# Substitutions in an antibody Fv modelled against cyclic AMP receptor protein

An aspartate near the end of a helix marked the site, its negative charge met by basic side chains from both antibody chains. The target was the cyclic AMP receptor protein of Gammaproteobacteria, possibly a single domain of it. All structures and binding outcomes here were predicted computationally, and none was measured.

Target sequence: MTLPGRIAQTLLNLAKQPDAMTHPDGMQIKITRQEIGQIVGCSRETVGRILKMLEDQNLISAHGKTIVVYGTR

Starting Fv: VH: EVQLQQSGPELEKPGASVKISCKASGYILDTDSFNWVKQSNGKSLEWIGNIILIVDYTSYNQKFKGRATLTVDKSSSTAYMQLKSLTSEDSAVYYCARKESYGTKDSYWGQGTTLTVSS VL: DIQMTQSPASLSASVGETVTITCRASKNIRKRLAWYQQKQGKSPQLLVYNADNLLEGVPSRFSGSGSGTQFSLKINSLQPEDFGSYYCQHLFKPPLTFGGGTKLEIK

Predicted structure:
């Protein structure tokens, strides 16, 4: 699994957790780029580029540490 | 260079199901997405949904809720759209479109699959 | 859902003229908009991504502009091969809806 794939799967797993909040477009989670990087083993800067790519693919919306994962529910 | 080859025309009766394939040539990444689009009467375009290869994530247009199912076979680089409970309103041309996750961010479209549903 | 209102629905123009097609989004979509060309009997083809980025290989007489809710596709010095239909699509969030299309006919 590629690094972008590992980050996508991590966000999906977090969106399925009981503490994820509902959102009109899916599920909302709170996590920093640094925390994601620690989970998957890459820099904060690399996470930032990959989150942008996942936004461009319409998997997520990211603003600060708030991430909405589309299509979850 | 990426090209998409869709399966051939389908003729079905109301109430049946159909499964349309979309085979990608070249290497596809696990974060690439396949989008499915319906074109009615040769003009209006409707987004049906998308699927990302690696994750158990699909997004669907609510208009197709419960009737459309998107899948991908990674080993053959083939995306599928199944549409069940067909009516004459499903008669249309269906396109798959692949959006690359890296590089130029191009969107590549298949040649289309004509579905005719008649009683 | 974000609605895309595309105008005009049809357009006739002569070779050499400049034409402009517009799309309005019902909500702010930043620059998350694509333009497609569809020639008769063919699949749609991407022309412009992110509102104003021309895809490689597309003639420079095409240009896109806009941000937020108002977007335009301009074709300078119209050529016979430019006839067909044009569509906008937002890529801001699912569902990724299309405009109603513009049929461009060459006089």
């Amino acid at each position: 699994m590629t690094l972008p794939g590992r980050i996508a799967q991590t966000l999906l797993n977090l969106a399925k957790q009981p503490d994820a909040m509902t959102h009109p477009d899916g599920m909302q989670i709170k996590i920093t780029r640094q925390e994601i990087g620690q989970i998957v083993g890459c820099s904060r800067e690399t996470v930032g580029r990959i989150l942008k790519m996942l936004e461009d693919q319409n998997l997520i919306s990211a603003h600060g540490k708030t991430i909405v994962v589309y299509g979850t529910r | 260079e990426v090209q998409l080859q869709q399966s051939g025309p389908e003729l079905e009766k109301p109430g049946a199901s159909v499964k349309i394939s979309c085979k990608a040539s070249g290497y596809i990444l696990d974060t690439d997405s396949f989008n499915w689009v319906k074109q009615s009467n040769g003009k209006s375009l409707e987004w049906i949904g998308n699927i990302i290869l690696i994750v158990d994530y699909t997004s669907y247009n609510q208009k197709f809720k419960g009737r459309a199912t998107l899948t991908v076979d990674k080993s053959s680089s083939t995306a599928y759209m199944q549409l069940k409970s067909l009516t004459s309103e499903d008669s249309a041309v269906y396109y798959c479109a692949r959006k690359e996750s890296y590089g130029t961010k191009d969107s590549y479209w298949g040649q289309g699959t004509t579905l005719t549903v008649s009683s | 859902d974000i609605q895309m209102t595309q105008s005009p629905a049809s357009l006739s123009a002569s070779v050499g003229e400049t034409v402009t097609i517009t799309c309005r989004a019902s909500k702010n979509i930043r620059k998350r908009l694509a333009w497609y060309q569809q020639k008769q009997g063919k699949s749609p083809q991407l022309l412009v991504y992110n509102a104003d980025n021309l895809l490689e290989g597309v003639p420079s007489r095409f240009s896109g502009s806009g941000s937020g809710t108002q977007f335009s596709l301009k074709i300078n010095s119209l050529q016979p091969e430019d006839f067909g239909s044009y569509y906008c699509q937002h890529l801001f969030k699912p569902p990724l809806t299309f405009g109603g299309g513009t049929k461009l006919e060459i006089k």

Numbering runs sequentially along each chain. Residues labelled heavy or light belong to the antibody. Each mutant was compared with the parent sequence, the best design up to that point.

## Heavy S33E, heavy E100D and light R32Y

Heavy Ser33 and Glu100 grazed target Gln57, while light Arg32 formed a salt bridge with target Asp56 and hydrogen-bonded to the backbone there and at Glu55. The mutant ranked far worse and was dropped. It had no reliable pose. Removing a positive charge while adding a negative one probably suited this acidic patch poorly.

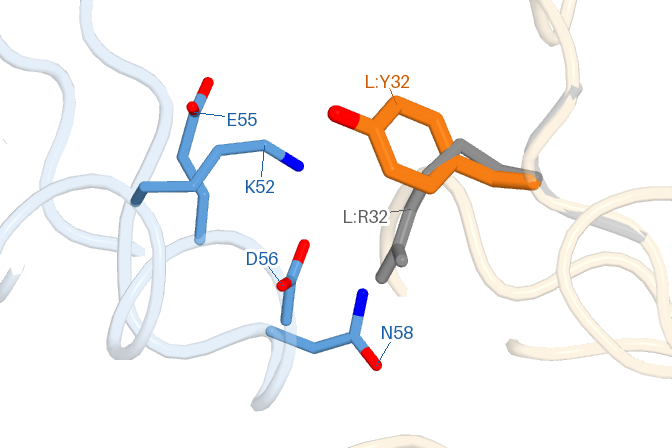
Light R32Y overlaid on the parent pose near target Glu55, Asp56 and Asn58, with the old side chain gray, the new one orange and target residues blue. Here and below, any dashes link polar atoms that lie close in one sampled model; the discussion ignores those that don't recur across predictions.

## Heavy T31R and light R32K

Heavy Thr31 lay against target Pro4 and made a backbone hydrogen bond to Gln57; light Arg32 paired with target Asp56. Predicted affinity fell steeply, and the parent was kept. The complex could not be modelled confidently. Lysine retains the charge but offers fewer hydrogen bonds than arginine, and heavy Arg31 may have crowded a nonpolar surface.

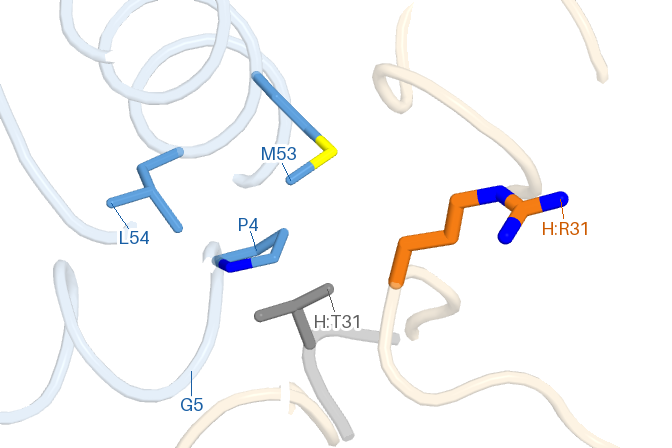
Heavy T31R near target Pro4, Gly5, Met53 and Leu54.

## Heavy Y57K, light R32K and light L96Y

Heavy Tyr57 rested on target Leu12, Leu59 and Tyr70, light Arg32 on target Asp56, and light Leu96 on target Asn58. This mutant was predicted to bind far worse and was discarded. No dependable pose emerged. Placing a charge against leucines was one plausible cost among the simultaneous changes.

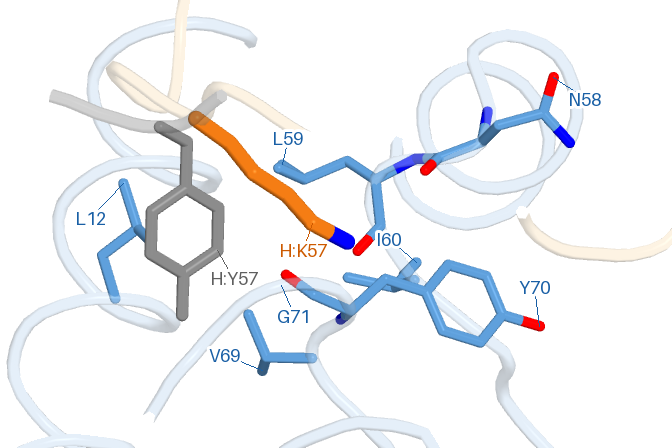
Heavy Y57K overlaid on the parent pose near target Leu12, Leu59 and Tyr70.

## Heavy S33A and I52V

Heavy Ser33 brushed target Gln57, and heavy Ile52 packed against target Leu59. The modelled interaction got weaker, so the parent stood. Both smaller residues kept those partners, but heavy Lys105 lost its salt bridge to target Asp56, and a backbone hydrogen bond to target Gln57 passed from heavy Thr31 to Glu100. Trimming these side chains may have shifted the fit.

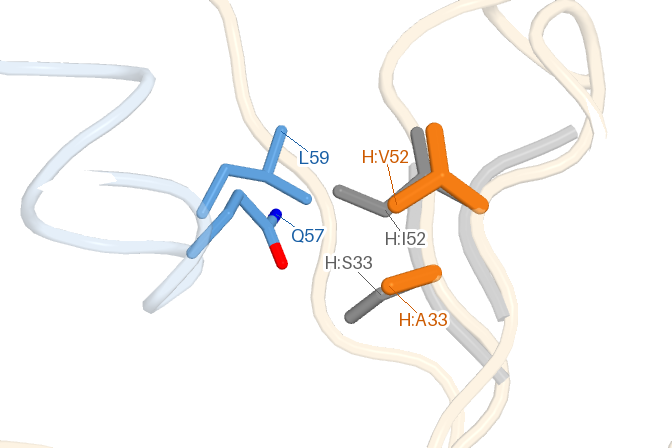
Heavy I52V and S33A near target Gln57 and Leu59.

## Heavy K99I

Heavy Lys99 lay along target Gln57, bonded to it through a backbone hydrogen bond, and also hydrogen-bonded to the backbone of target Asp56. Predicted affinity was far lower, and the substitution was rejected. The pose became uncertain, probably because isoleucine has neither the reach nor the amine to engage the carbonyls exposed at a helix end.

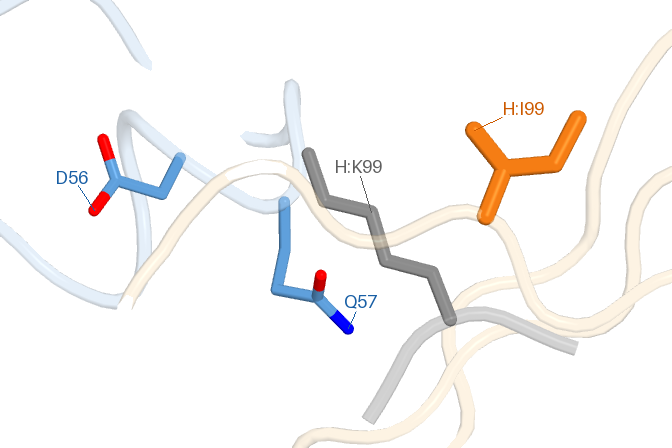
Heavy K99I overlaid on the parent pose near target Asp56 and Gln57.

## Heavy Y57H

Heavy Tyr57 covered target Leu12, Leu59 and Tyr70. Predicted affinity rose, and this mutant became the parent sequence. Histidine kept both leucine contacts, reached target Gly71 and hydrogen-bonded to the backbone of Tyr70. Its compact ring apparently combined nonpolar packing with a well-placed polar nitrogen.

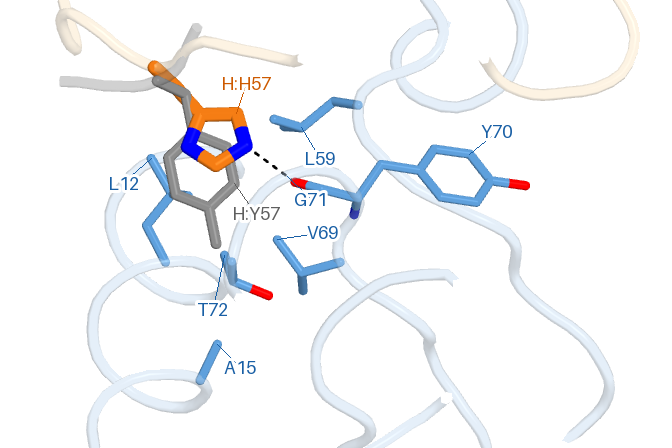
Heavy Y57H near target Leu12, Leu59, Tyr70 and Gly71.

## Heavy S33Q, heavy H57Y and light R32P

In the new parent, heavy Ser33 hydrogen-bonded to target Gln57, heavy His57 to the target Tyr70 backbone, and light Arg32 to the target Glu55 backbone beside its Asp56 salt bridge. The mutant ranked far worse and was set aside. Its placement was unreliable. Since tyrosine had supported a pose before, the longer glutamine or the uncharged, rigid proline was the likelier cause.

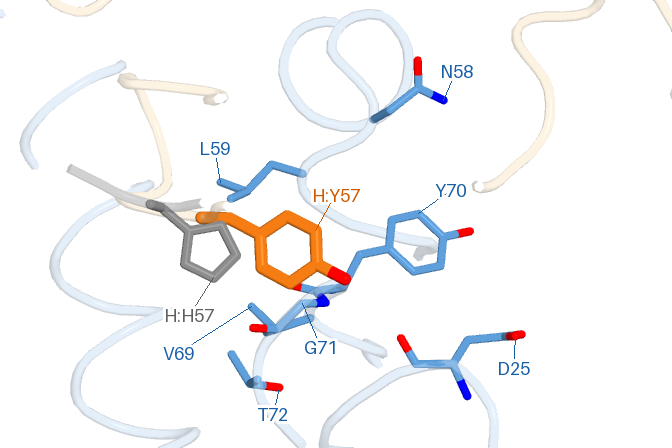
Heavy H57Y overlaid on the parent pose near target Leu59, Tyr70 and Gly71.

## Light R32L and F92A

Light Arg32 engaged target Glu55 and Asp56, whereas light Phe92 only skimmed target Asn58 and Tyr70. The modelled interaction got much weaker, leaving the parent unchanged. No convincing pose was found. Leucine cannot pair with a carboxylate, which makes it the stronger suspect, although the alanine may have contributed.

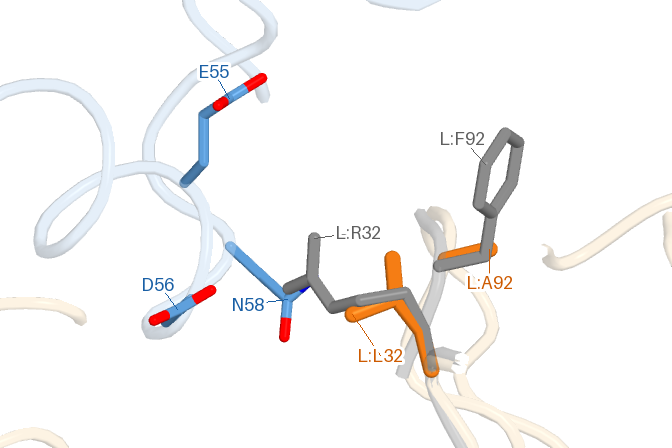
Light R32L and F92A overlaid on the parent pose near target Glu55, Asp56 and Asn58.

## Heavy K99I in the His57 background

Heavy Lys99 still hydrogen-bonded to target Asp56 and Gln57 in this parent. Predicted affinity fell sharply again, and lysine was retained. Isoleucine made no consistent contact with the target, suggesting that heavy His57 could not compensate for the missing polar anchor.

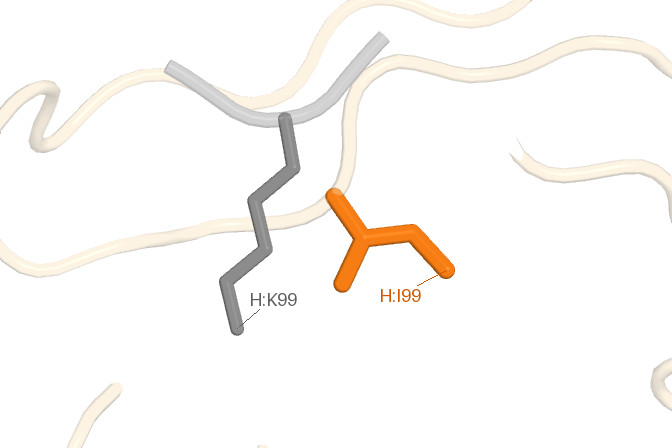
Heavy K99I, with the parent antibody laid onto the new pose and no target residues drawn.

## Heavy D30E, heavy T58V and light P94I

Heavy Asp30 hydrogen-bonded to target Thr2, heavy Thr58 grazed target Gly71, and light Pro94 sat against target Asn58 and Tyr70. The mutant was predicted to bind far worse and was not kept. The heavy replacements preserved their contacts, while light Ile94 exchanged target Asn58 for Asp25. Losing proline's restraint on the loop may have mattered, but the contacts did not explain so large a fall.

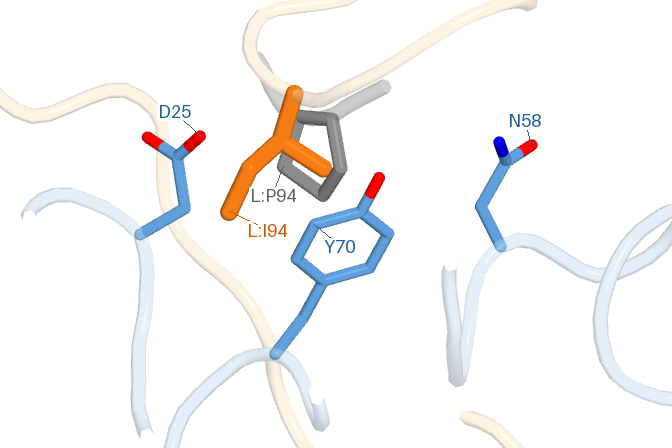
Light P94I near target Asp25, Asn58 and Tyr70.

## Heavy D32G and light F92I

Heavy Asp32 made marginal contact with target Gln57, as light Phe92 did with target Asn58 and Tyr70. Predicted affinity was essentially unchanged, and the parent remained. Both replacements stayed peripheral. Nearby, heavy Ser33 gained a backbone hydrogen bond to target Gln57 while heavy Lys99 lost one, so small rearrangements may have cancelled out.

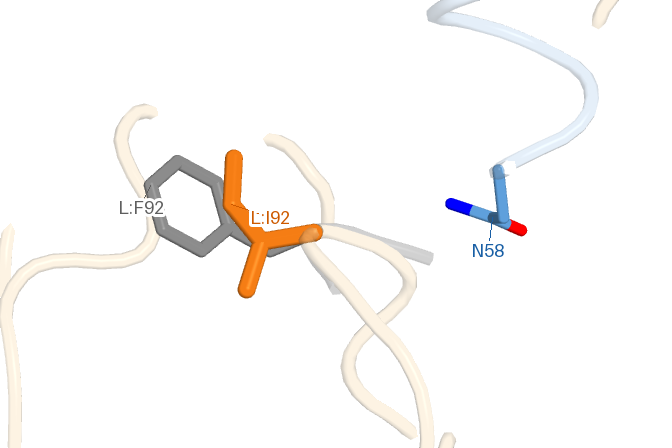
Light F92I near target Asn58.

## Heavy I54M and S101L

Heavy Ile54 touched target Met1, and heavy Ser101 lay against target Met53 and Gln57. The mutant ranked about level with the parent and was not adopted. Methionine moved onto target Pro4, Gly5, Ala8 and Leu54, and leucine added Pro4, but heavy Thr31 lost its contact with that proline. The larger side chains may have displaced existing packing as they added their own.

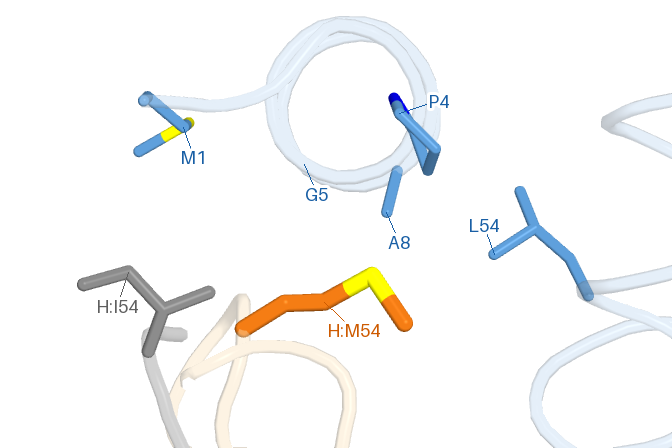
Heavy I54M near target Met1, Pro4, Gly5, Ala8 and Leu54.

## Heavy D32E, heavy K99D and light L91Y

Heavy Asp32 bordered target Gln57, heavy Lys99 bonded to target Asp56 and Gln57, and light Leu91 made a backbone hydrogen bond to target Asn58. Predicted affinity was much lower, and the mutant was discarded. It yielded no trustworthy pose. A carboxylate at heavy 99 would be expected to repel target Asp56, though its effect was not isolated.

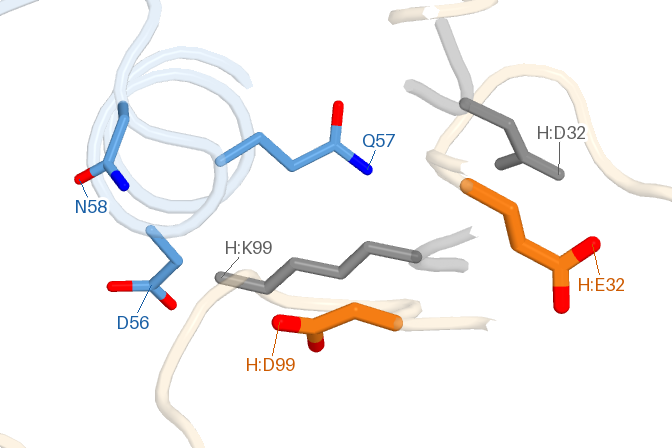
Heavy K99D and D32E near target Asp56, Gln57 and Asn58.

## Heavy I52L

Heavy Ile52 packed against target Leu59. The mutant ranked worse, and isoleucine stayed. Leucine reached the same partner, and heavy Ile54 gained target Pro4, so no lost contact accounted for the result. Together with the earlier valine mutant, this suggested a preference for isoleucine's particular length and branching.

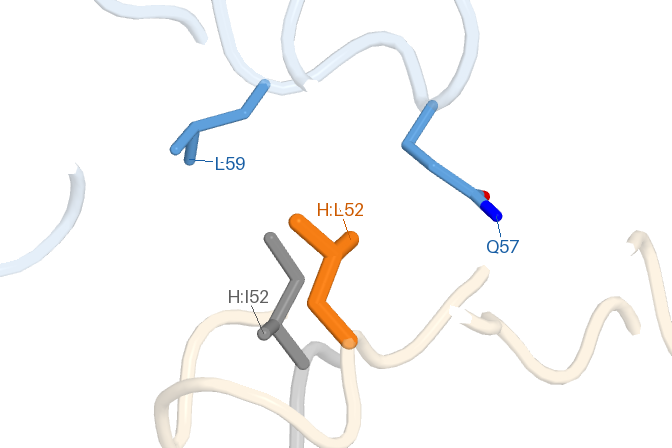
Heavy I52L near target Gln57 and Leu59.

## Heavy L53V and Y102R

Heavy Leu53 had no stable target contact, and heavy Tyr102 leaned on target Met53. The modelled interaction got stronger, and both substitutions were carried forward. Valine remained out of contact, while arginine still packed on the methionine. Extra positive charge may have complemented the acidic patch, but no new contact explained the gain.

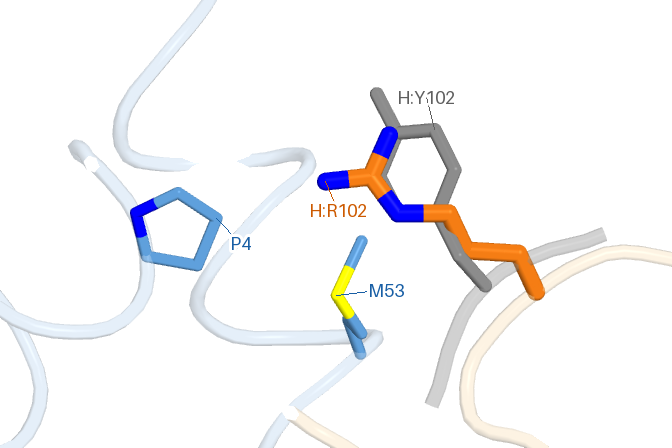
Heavy Y102R near target Pro4 and Met53.

## Heavy T31V, T58A and T104R

Heavy Thr31 touched target Pro4 and Met53 and made a backbone hydrogen bond to Gln57. Heavy Thr58 skimmed target Gly71, and heavy Thr104 had no lasting contact. Predicted affinity was higher, and this mutant replaced the parent.

Valine gave up the hydrogen bond but added target Leu54, while Ala58 stayed marginal and Arg104 made no steady contact. Heavy Asp30 gained contacts with target Thr2 and Pro4, and heavy Ser59 bonded to the target Gly71 backbone. Heavy Lys65 lost a bond to the target Arg73 backbone, and light Pro94 left target Asn58. Replacing a hydroxyl with a methyl plausibly suited the nonpolar patch, though no substitution could be credited alone.

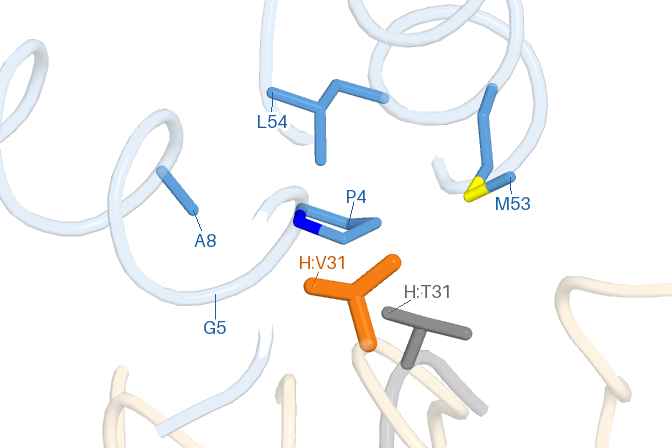
Heavy T31V near target Pro4, Met53 and Leu54.

## The resulting design and what the target favored

The best design carried heavy T31V, L53V, Y57H, T58A, Y102R and T104R. It ranked far better than the start, and its interface was predicted with confidence.

Final Fv: VH: EVQLQQSGPELEKPGASVKISCKASGYILDVDSFNWVKQSNGKSLEWIGNIIVIVDHASYNQKFKGRATLTVDKSSSTAYMQLKSLTSEDSAVYYCARKESRGRKDSYWGQGTTLTVSS VL: DIQMTQSPASLSASVGETVTITCRASKNIRKRLAWYQQKQGKSPQLLVYNADNLLEGVPSRFSGSGSGTQFSLKINSLQPEDFGSYYCQHLFKPPLTFGGGTKLEIK

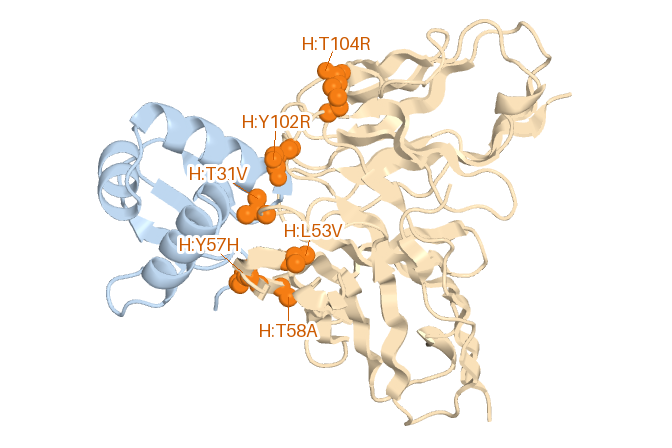
The final complex, with the target pale blue, the antibody pale orange and side chains that differ from the start as orange spheres.

The predictions favored long, basic side chains around target Glu55, Asp56 and Gln57: heavy Lys99 for backbone hydrogen bonding, and light Arg32 and heavy Lys105 for salt bridges. Every mutant lacking light Arg32 ranked far worse, even with lysine there, although each also carried other substitutions. Heavy Ser33 and Asn50 supplied further hydrogen bonds to target Gln57, and light Lys93 paired with target Asp25.

On the nonpolar surface, shape appeared to matter more than bulk. The models favored isoleucine at heavy 52 against target Leu59, and histidine at heavy 57 to pack on target Leu12 and Leu59 while bonding to the Tyr70 backbone. Valine at heavy 31 fitted target Pro4, Met53 and Leu54, and the best design retained light Pro94 against target Tyr70.

The predictions argued against nonpolar or acidic residues at heavy 99, replacing light Arg32, and exchanging heavy Ile52 even for a close relative. Enlarging heavy 54 and 101 together brought more packing but no predicted benefit.